# Substitutions in a minibinder directed at a Bacteroidota lumazine synthase

The surface covered by the binder centred on a helix of the target, 6,7-dimethyl-8-ribityllumazine synthase from Bacteroidota. This helix presented histidine and asparagine side chains at one end and isoleucine and leucine at the other. A neighbouring strand and segments near both termini of the target completed the site.

Target sequence: MATSLKNLSEYSQDKFTDISDKTFGIVVAEWHDDITSVLCQGAIDTLLKHGAQKENIFVNTVPGSFELTLGAQFLAMQEEIDAVICIGVVIKGDTKHDDYINHAVANGLTIVSLKFNKPVSFGLVTTNNLEQALDRAGGKHGNKGVEAAAAAIGMLSF

The starting design was a helical minibinder of 66 residues: REMTREEALKLIYGYANQYWFALFMADNFPEYFEGVPGDDAVEKFKEFLAEHEDEAVELVQRARNQ

The predicted pose of the binder on its target:
């Protein structure tokens, strides 16, 4: 057994990765852009708070959450991009395939991360209605964009 | 090109708190996850890791090397 959870936690906590020279790509779904824009701003704010340079944060949009995998691949294949953050919203009943979208994107983004050896994170809000999605786009406790950016930063030590 | 066991473990434990990564693992080991994981997917994944770390490493290595 090579690594314990305690050792990884100490590793992440003891190494505040200097991201001032890192470049980030954010892929944002346009579907429910009133929600995804708030999540995206949370991700941007988190990157800036941790030292990222504004000119090294790139934001691209795709139509919906299903397209996030292709958007992430386009960013990850670019040599200058160090990490990719994907942001999407799925509200049950908006499409007939909303559960499949979550699993398809989760699997696709994992493969992109492995293929390009770069952190790829996913800030996804999945709720039963729009009002619940708006509640989860606010604040540190509910902003999945903040969590996705923090995850990407934590993985940059690879 | 080959991912070492140490690299795979760093990735797995680096993503261990991420809901989407737990979904990836659940989809690839359905015999260990009853149904579609809900809000407890991350907890279930960590329980899986405690007993099946080698299987998780093999999956990640195989996915990377193809």

All structures and outcomes described here were predicted by computation, and none came from an experiment. Each trial introduced one or two substitutions into the parent sequence, meaning the best binder obtained up to that point, and was judged against it.

## The binder's C terminus and the patch around target Leu114

Trial 1 combined Ala63Val and Gln66Asp. Ala63, in the binder's third helix, only grazed target Ile111 and Leu114, and the terminal Gln66 had no stable partner. Predicted affinity improved over the parent sequence, and both substitutions were carried forward. Val63 packed against target Ile111 and Leu114, and the backbones of Val63 and Asp66 hydrogen-bonded to target Lys115. Binder Arg64 gained a hydrogen bond to target Asn117, while binder Lys10 lost contact with target Phe158. Fuller coverage of the hydrophobic patch was a plausible cause, although this trial did not separate the substitutions.

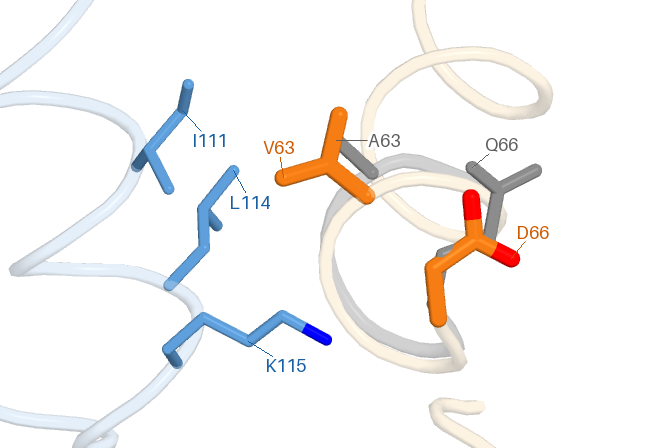
Ala63Val and Gln66Asp beside target Ile111, Leu114 and Lys115, with old side chains in gray, new ones in orange and target residues in blue. In every panel, a dashed line is a polar contact in that particular model; a bond that most other predictions lack is treated as absent in the text.

Trial 2 introduced Leu11Ile in the first helix, where the leucine rested against target Leu114. This binder was expected to bind more avidly than the parent sequence, and it became the new parent. Ile11 contacted the same target leucine. Its branching nearer the backbone may have fitted the space better, but the contacts did not explain the gain.

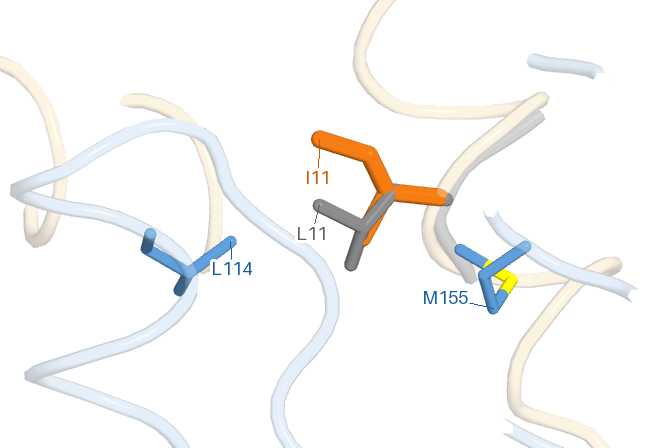
Leu11Ile with target Leu114 and Met155.

In trial 3, Asp66Gln restored the original terminal residue in place of an aspartate whose backbone bonded to target Lys115. The substitution did essentially nothing to modelled binding, and the parent sequence kept Asp66. Gln66 made the same backbone bond, which required no particular side chain. This suggested that Val63 had supplied the gain in trial 1.

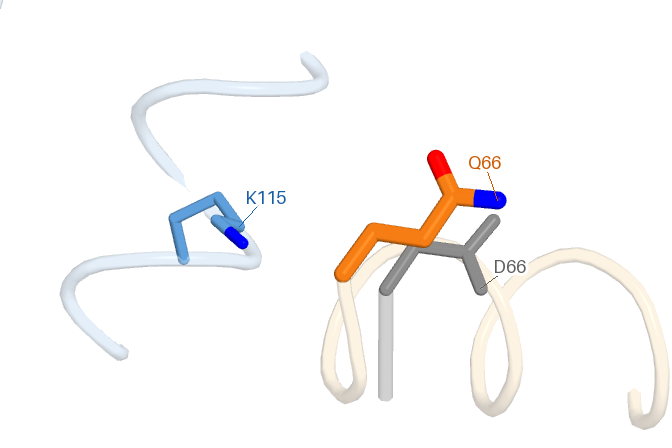
Asp66Gln with target Lys115.

Trial 4 tested Val63Asp, replacing the valine that lay against target Ile111 and Leu114 and bonded through its backbone to Lys115. The prediction was a far looser binder than the parent sequence. Asp63 only brushed target Leu114, and the hydrogen bonds from binder Arg64 to target Asn117 and from binder Asp66 to target Lys115 disappeared. A carboxylate is costly to bury against hydrocarbon side chains, which probably unsettled this end of the binder.

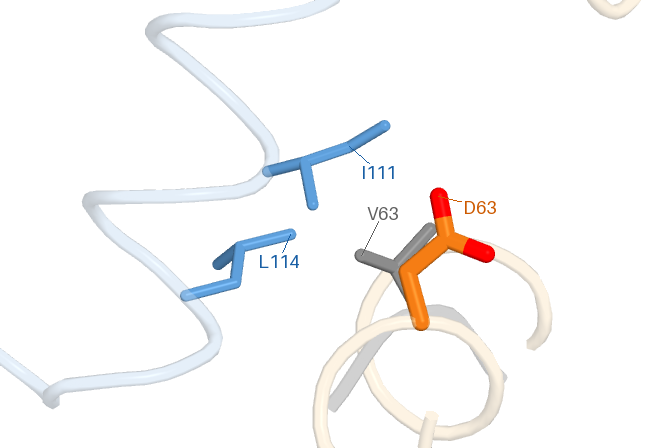
Val63Asp with target Ile111 and Leu114.

## The target's central helix and adjacent strand

Trial 5 paired Phe21Leu with Leu23Val in the binder's second helix. Phe21 had packed against target Thr110, and Leu23 against target His103 and Ala106. Predicted affinity declined steeply from that of the parent sequence. The variant could not be placed reliably on the target, so its contacts were unknown. Both side chains had become smaller, which may have left the interface underpacked, but neither could be blamed individually.

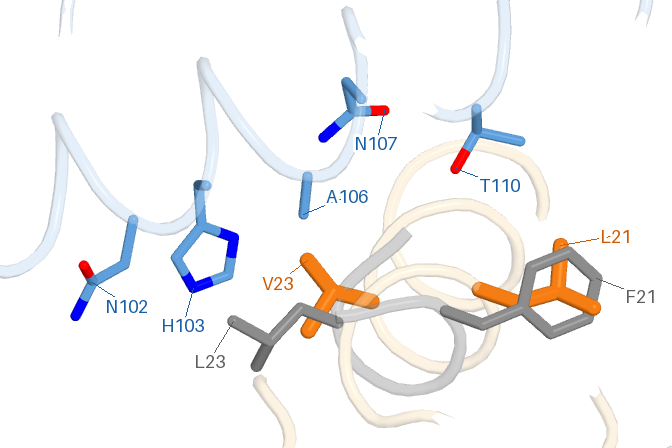
Phe21Leu and Leu23Val with target Asn102, His103, Ala106, Asn107 and Thr110.

Trial 6 combined Tyr15Asn and Val36Leu. Tyr15, in the first helix, hydrogen-bonded to target Ser113 and the backbone of Val120 while lying against Met155. Binder Val36, in a loop, touched target His103. The variant was expected to bind much less avidly than the parent sequence. Asn15 scarcely reached target Met155, whereas Leu36 still met His103. The binder also shifted, and its Arg64 no longer packed against target Leu114. Asparagine's shorter reach was the likelier cause, although its effect was not isolated.

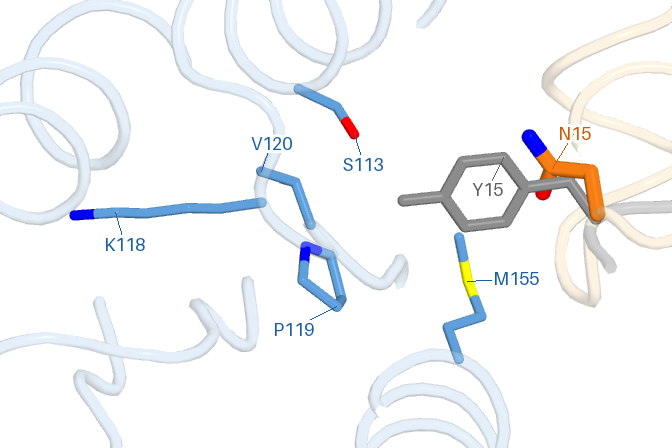
Tyr15Asn with target Ser113, Lys118, Pro119, Val120 and Met155.

Trial 7 made Arg64Val in the third helix. The arginine lay across target Leu114 and Asn117, hydrogen-bonding to Asn117 and to the Leu114 backbone. Relative to the parent sequence, the effect on computed binding was negligible, and Arg64 was retained. Val64 kept only the packing against target Leu114. The arginine's hydrogen bonds therefore seemed to add little, perhaps because water competes for such bonds at the edge of an interface.

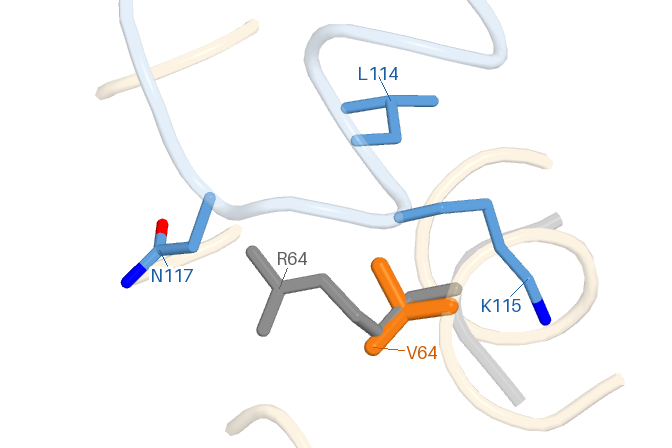
Arg64Val with target Leu114, Lys115 and Asn117.

In trial 8, Val36Ala shortened the loop residue that touched target His103. The binder was predicted to be on par with the parent sequence, which stayed unchanged. Ala36 made no persistent contact with the target, implying that the valine's contact was dispensable.

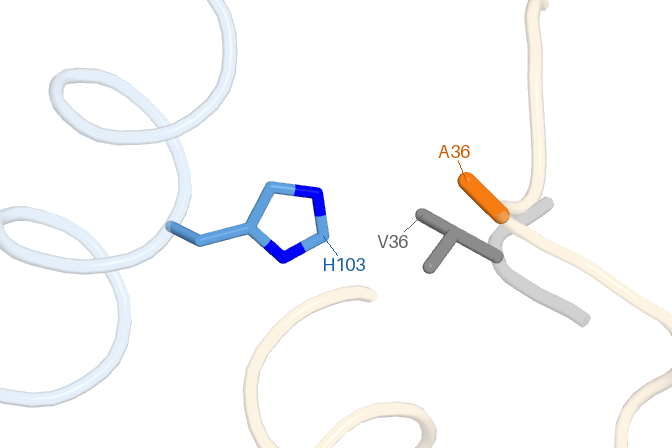
Val36Ala with target His103.

Trial 9 introduced Trp20Gly in the second helix, where the indole ring spanned Ala106 on the target's helix and Ser121 and Phe122 on its strand. Modelled affinity declined from that of the parent sequence. Gly20 made only marginal contact with target Ala106, Thr110 and Phe122. Loss of a broad buried surface was the probable reason, and glycine's flexibility may also have weakened the binder's helix.

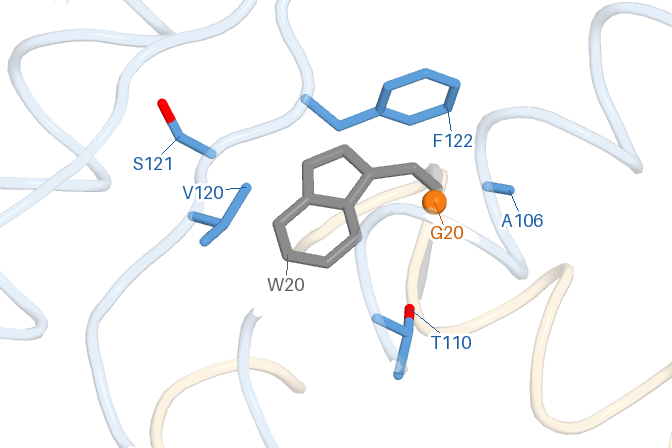
Trp20Gly with target Ala106, Thr110, Val120, Ser121 and Phe122.

## Target His103, Asn107 and the rim of the interface

Trial 10 combined Asp27Thr and Glu53Leu. Asp27, in the second helix, sat against target His103 and hydrogen-bonded to it and to Asn107. Binder Glu53, in the third helix, only skimmed target Ala2. The variant was expected to bind less avidly than the parent sequence. Thr27 kept just the bond to target His103, and Leu53 remained at the fringe near target Ala2. The lost link to target Asn107 offered an explanation, but either substitution could have contributed.

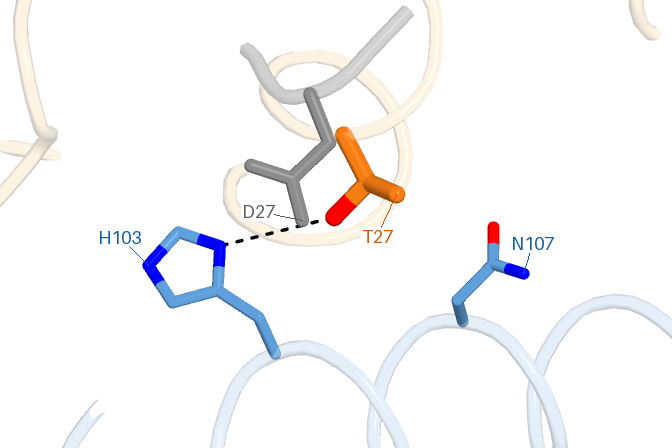
Asp27Thr with target His103 and Asn107.

Trial 11 tested Asp27Gln alone, exchanging the same partner of target His103 and Asn107 for a longer, neutral amide. The substitution greatly reduced predicted binding relative to the parent sequence. Gln27 lay against target His103 and bonded to its backbone, but did not engage Asn107. A short carboxylate apparently matched this pair of polar side chains better, through its length, its charge or both.

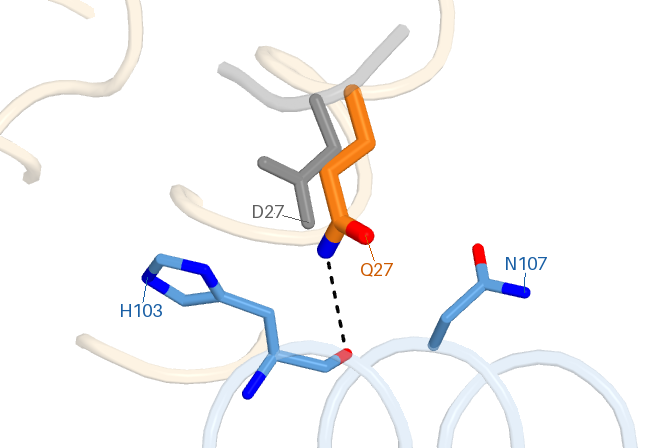
Asp27Gln with target His103 and Asn107.

In trial 12, Glu53Tyr replaced the glutamate that skimmed target Ala2. The computed outcome was a looser binder than the parent sequence. Tyr53 found no lasting partner on the target, and binder Arg64 lost its packing against target Leu114. The local contacts did not readily explain the decline, which may have been indirect.

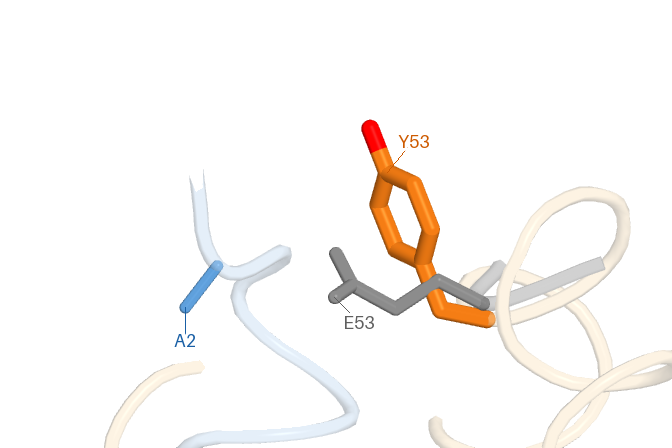
Glu53Tyr with target Ala2.

Trial 13 introduced Gly38Asp near the start of the third helix, where the glycine had no regular contact with the target. Predicted affinity improved over the parent sequence, and the substitution was carried forward. Asp38 packed against target His103 and hydrogen-bonded to it, joining binder Asp27 at that residue. An imidazole can donate a hydrogen bond to a carboxylate, so the added partner plausibly explained the gain. Replacing glycine may also have steadied the helix.

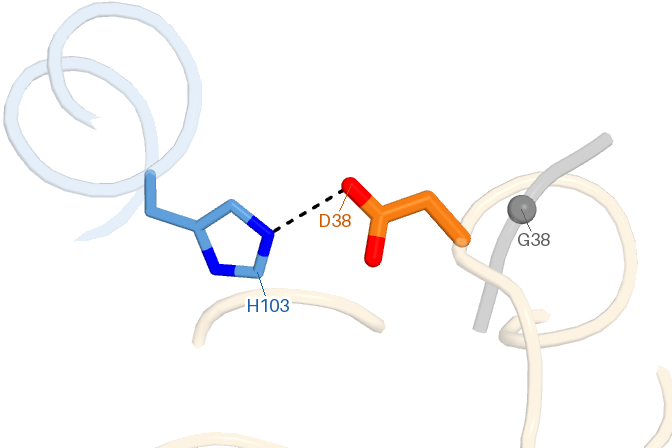
Gly38Asp with target His103.

Trial 14 made Asn65Trp at the other end of that helix, where the asparagine had only glancing contact with target Lys115. This binder was expected to bind less avidly than the parent sequence. Trp65 likewise hardly met target Lys115. The contacts gave no clear reason, although the large ring apparently found no surface to cover.

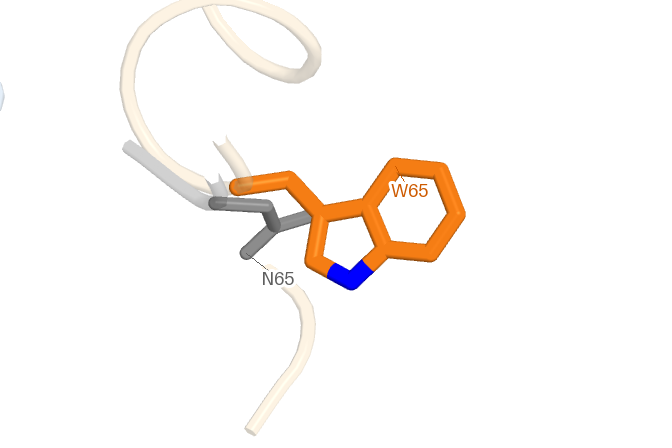
Asn65Trp, with no target residue near enough to be drawn.

## Hydrogen-bonding groups on the target's helix and strand

In trial 15, Asp27Glu lengthened the side chain bonded to target His103 and Asn107 while preserving its charge. The effect was to reduce modelled binding relative to the parent sequence. Glu27 still packed against and bonded to target His103, but no longer bonded to Asn107, which paired with binder Asn28 instead. Binder Tyr13 also lost contact with target Leu8. Charge alone thus seemed insufficient, and the extra methylene probably misplaced the carboxylate.

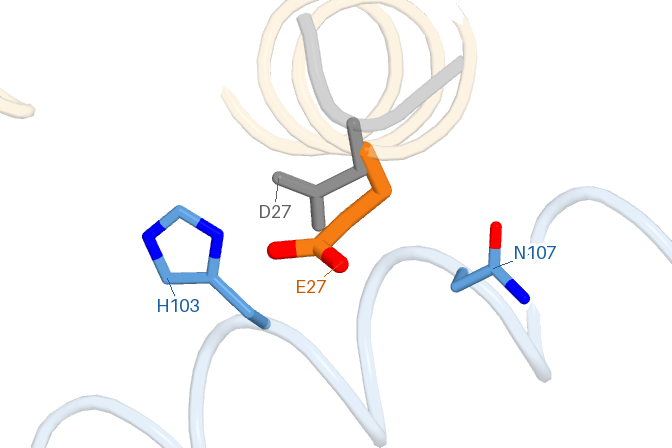
Asp27Glu with target His103 and Asn107.

Trial 16 tested Tyr15Gly, removing the side chain that engaged target Ser113, Val120 and Met155. The binder was predicted to be looser than the parent sequence. Gly15 made no sustained target contact, and the binder settled in a different position. Its Ala16 now met target Met155, and its Asn17 bonded to the backbones of target Val120 and Phe122. Meanwhile, binder Tyr13 lost target Leu8 and binder Trp20 lost target Ser121. The new contacts appeared to compensate only partly, if at all, for the tyrosine's ring and hydroxyl.

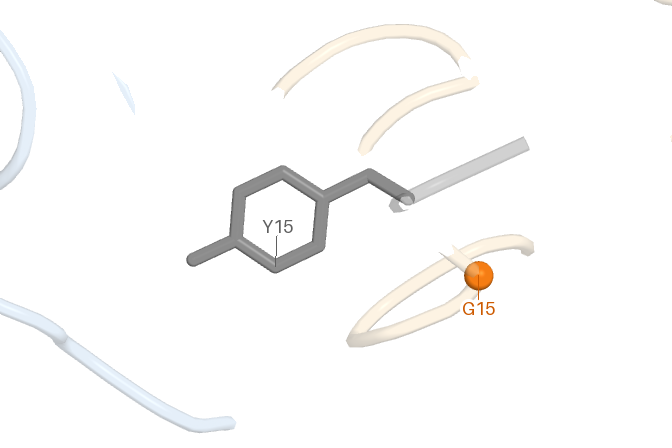
Tyr15Gly, with the old binder superimposed on the new pose and no target residue near enough to be drawn.

Trial 17 combined Asp27Lys, reversing the charge beside target His103 and Asn107, with Leu49Phe, at a third-helix position that grazed target Ala2. Computed affinity declined from that of the parent sequence. Lys27 lay against target Asn107 without the aspartate's hydrogen bonds, and Phe49 packed against target Leu8. Loss of those bonds would fit the other results at position 27, although the substitutions were not tested separately.

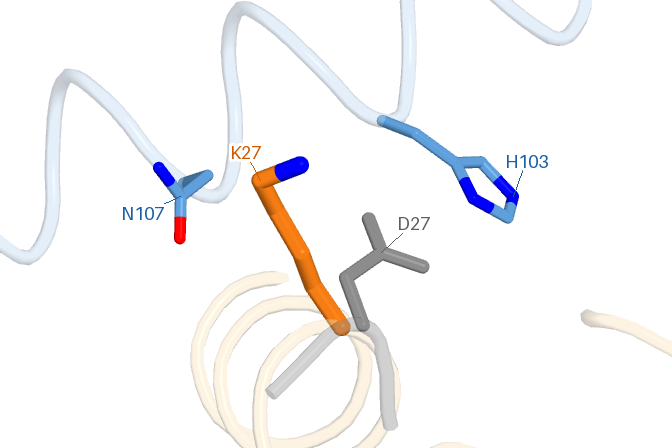
Asp27Lys with target His103 and Asn107.

## The interface as a whole

The best design was the one produced in trial 13. It carried Leu11Ile, Gly38Asp, Ala63Val and Gln66Asp, had a confidently modelled interface, and was predicted to bind far better than the starting design.

Final sequence: REMTREEALKIIYGYANQYWFALFMADNFPEYFEGVPDDDAVEKFKEFLAEHEDEAVELVQRVRND

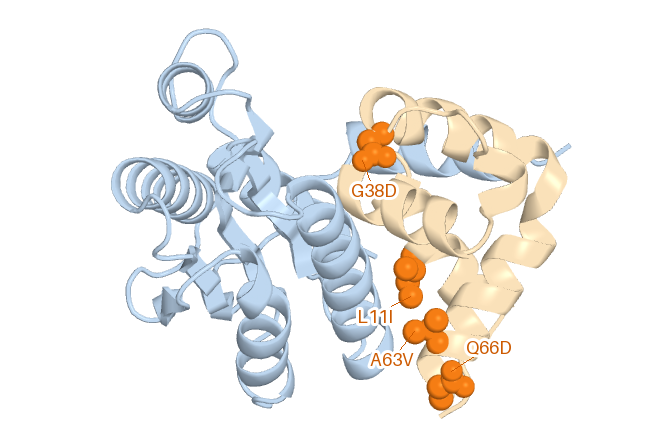
The whole final complex, with the target in pale blue, the binder in pale orange and side chains that differ from the starting design as orange spheres.

At target Ile111 and Leu114, the predictions favored branched hydrophobic side chains, namely binder Ile11 and Val63 alongside Val60. Across the middle of the site they favored large aromatic residues, with binder Tyr15 reaching target Ser113, Val120 and Met155, and binder Trp20 bridging the target's helix and strand. Binder Phe21, Leu23 and Phe24 covered the helix nearby, although the first two were tested only together and the last was never varied. At the polar end the predictions favored short carboxylates, with binder Asp27 linking target His103 and Asn107 and binder Asp38 also engaging His103.

The predictions disfavored aspartate at binder position 63, small residues at 15 or 20, shrinking 21 and 23 together, and every variant that replaced Asp27, even with glutamate. Bulky aromatic residues at the peripheral positions 53 and 65 also lowered predicted affinity. Alanine at 36, valine at 64 and glutamine at 66 were tolerated, so a contact seen in a model did not always mean that its side chain was needed.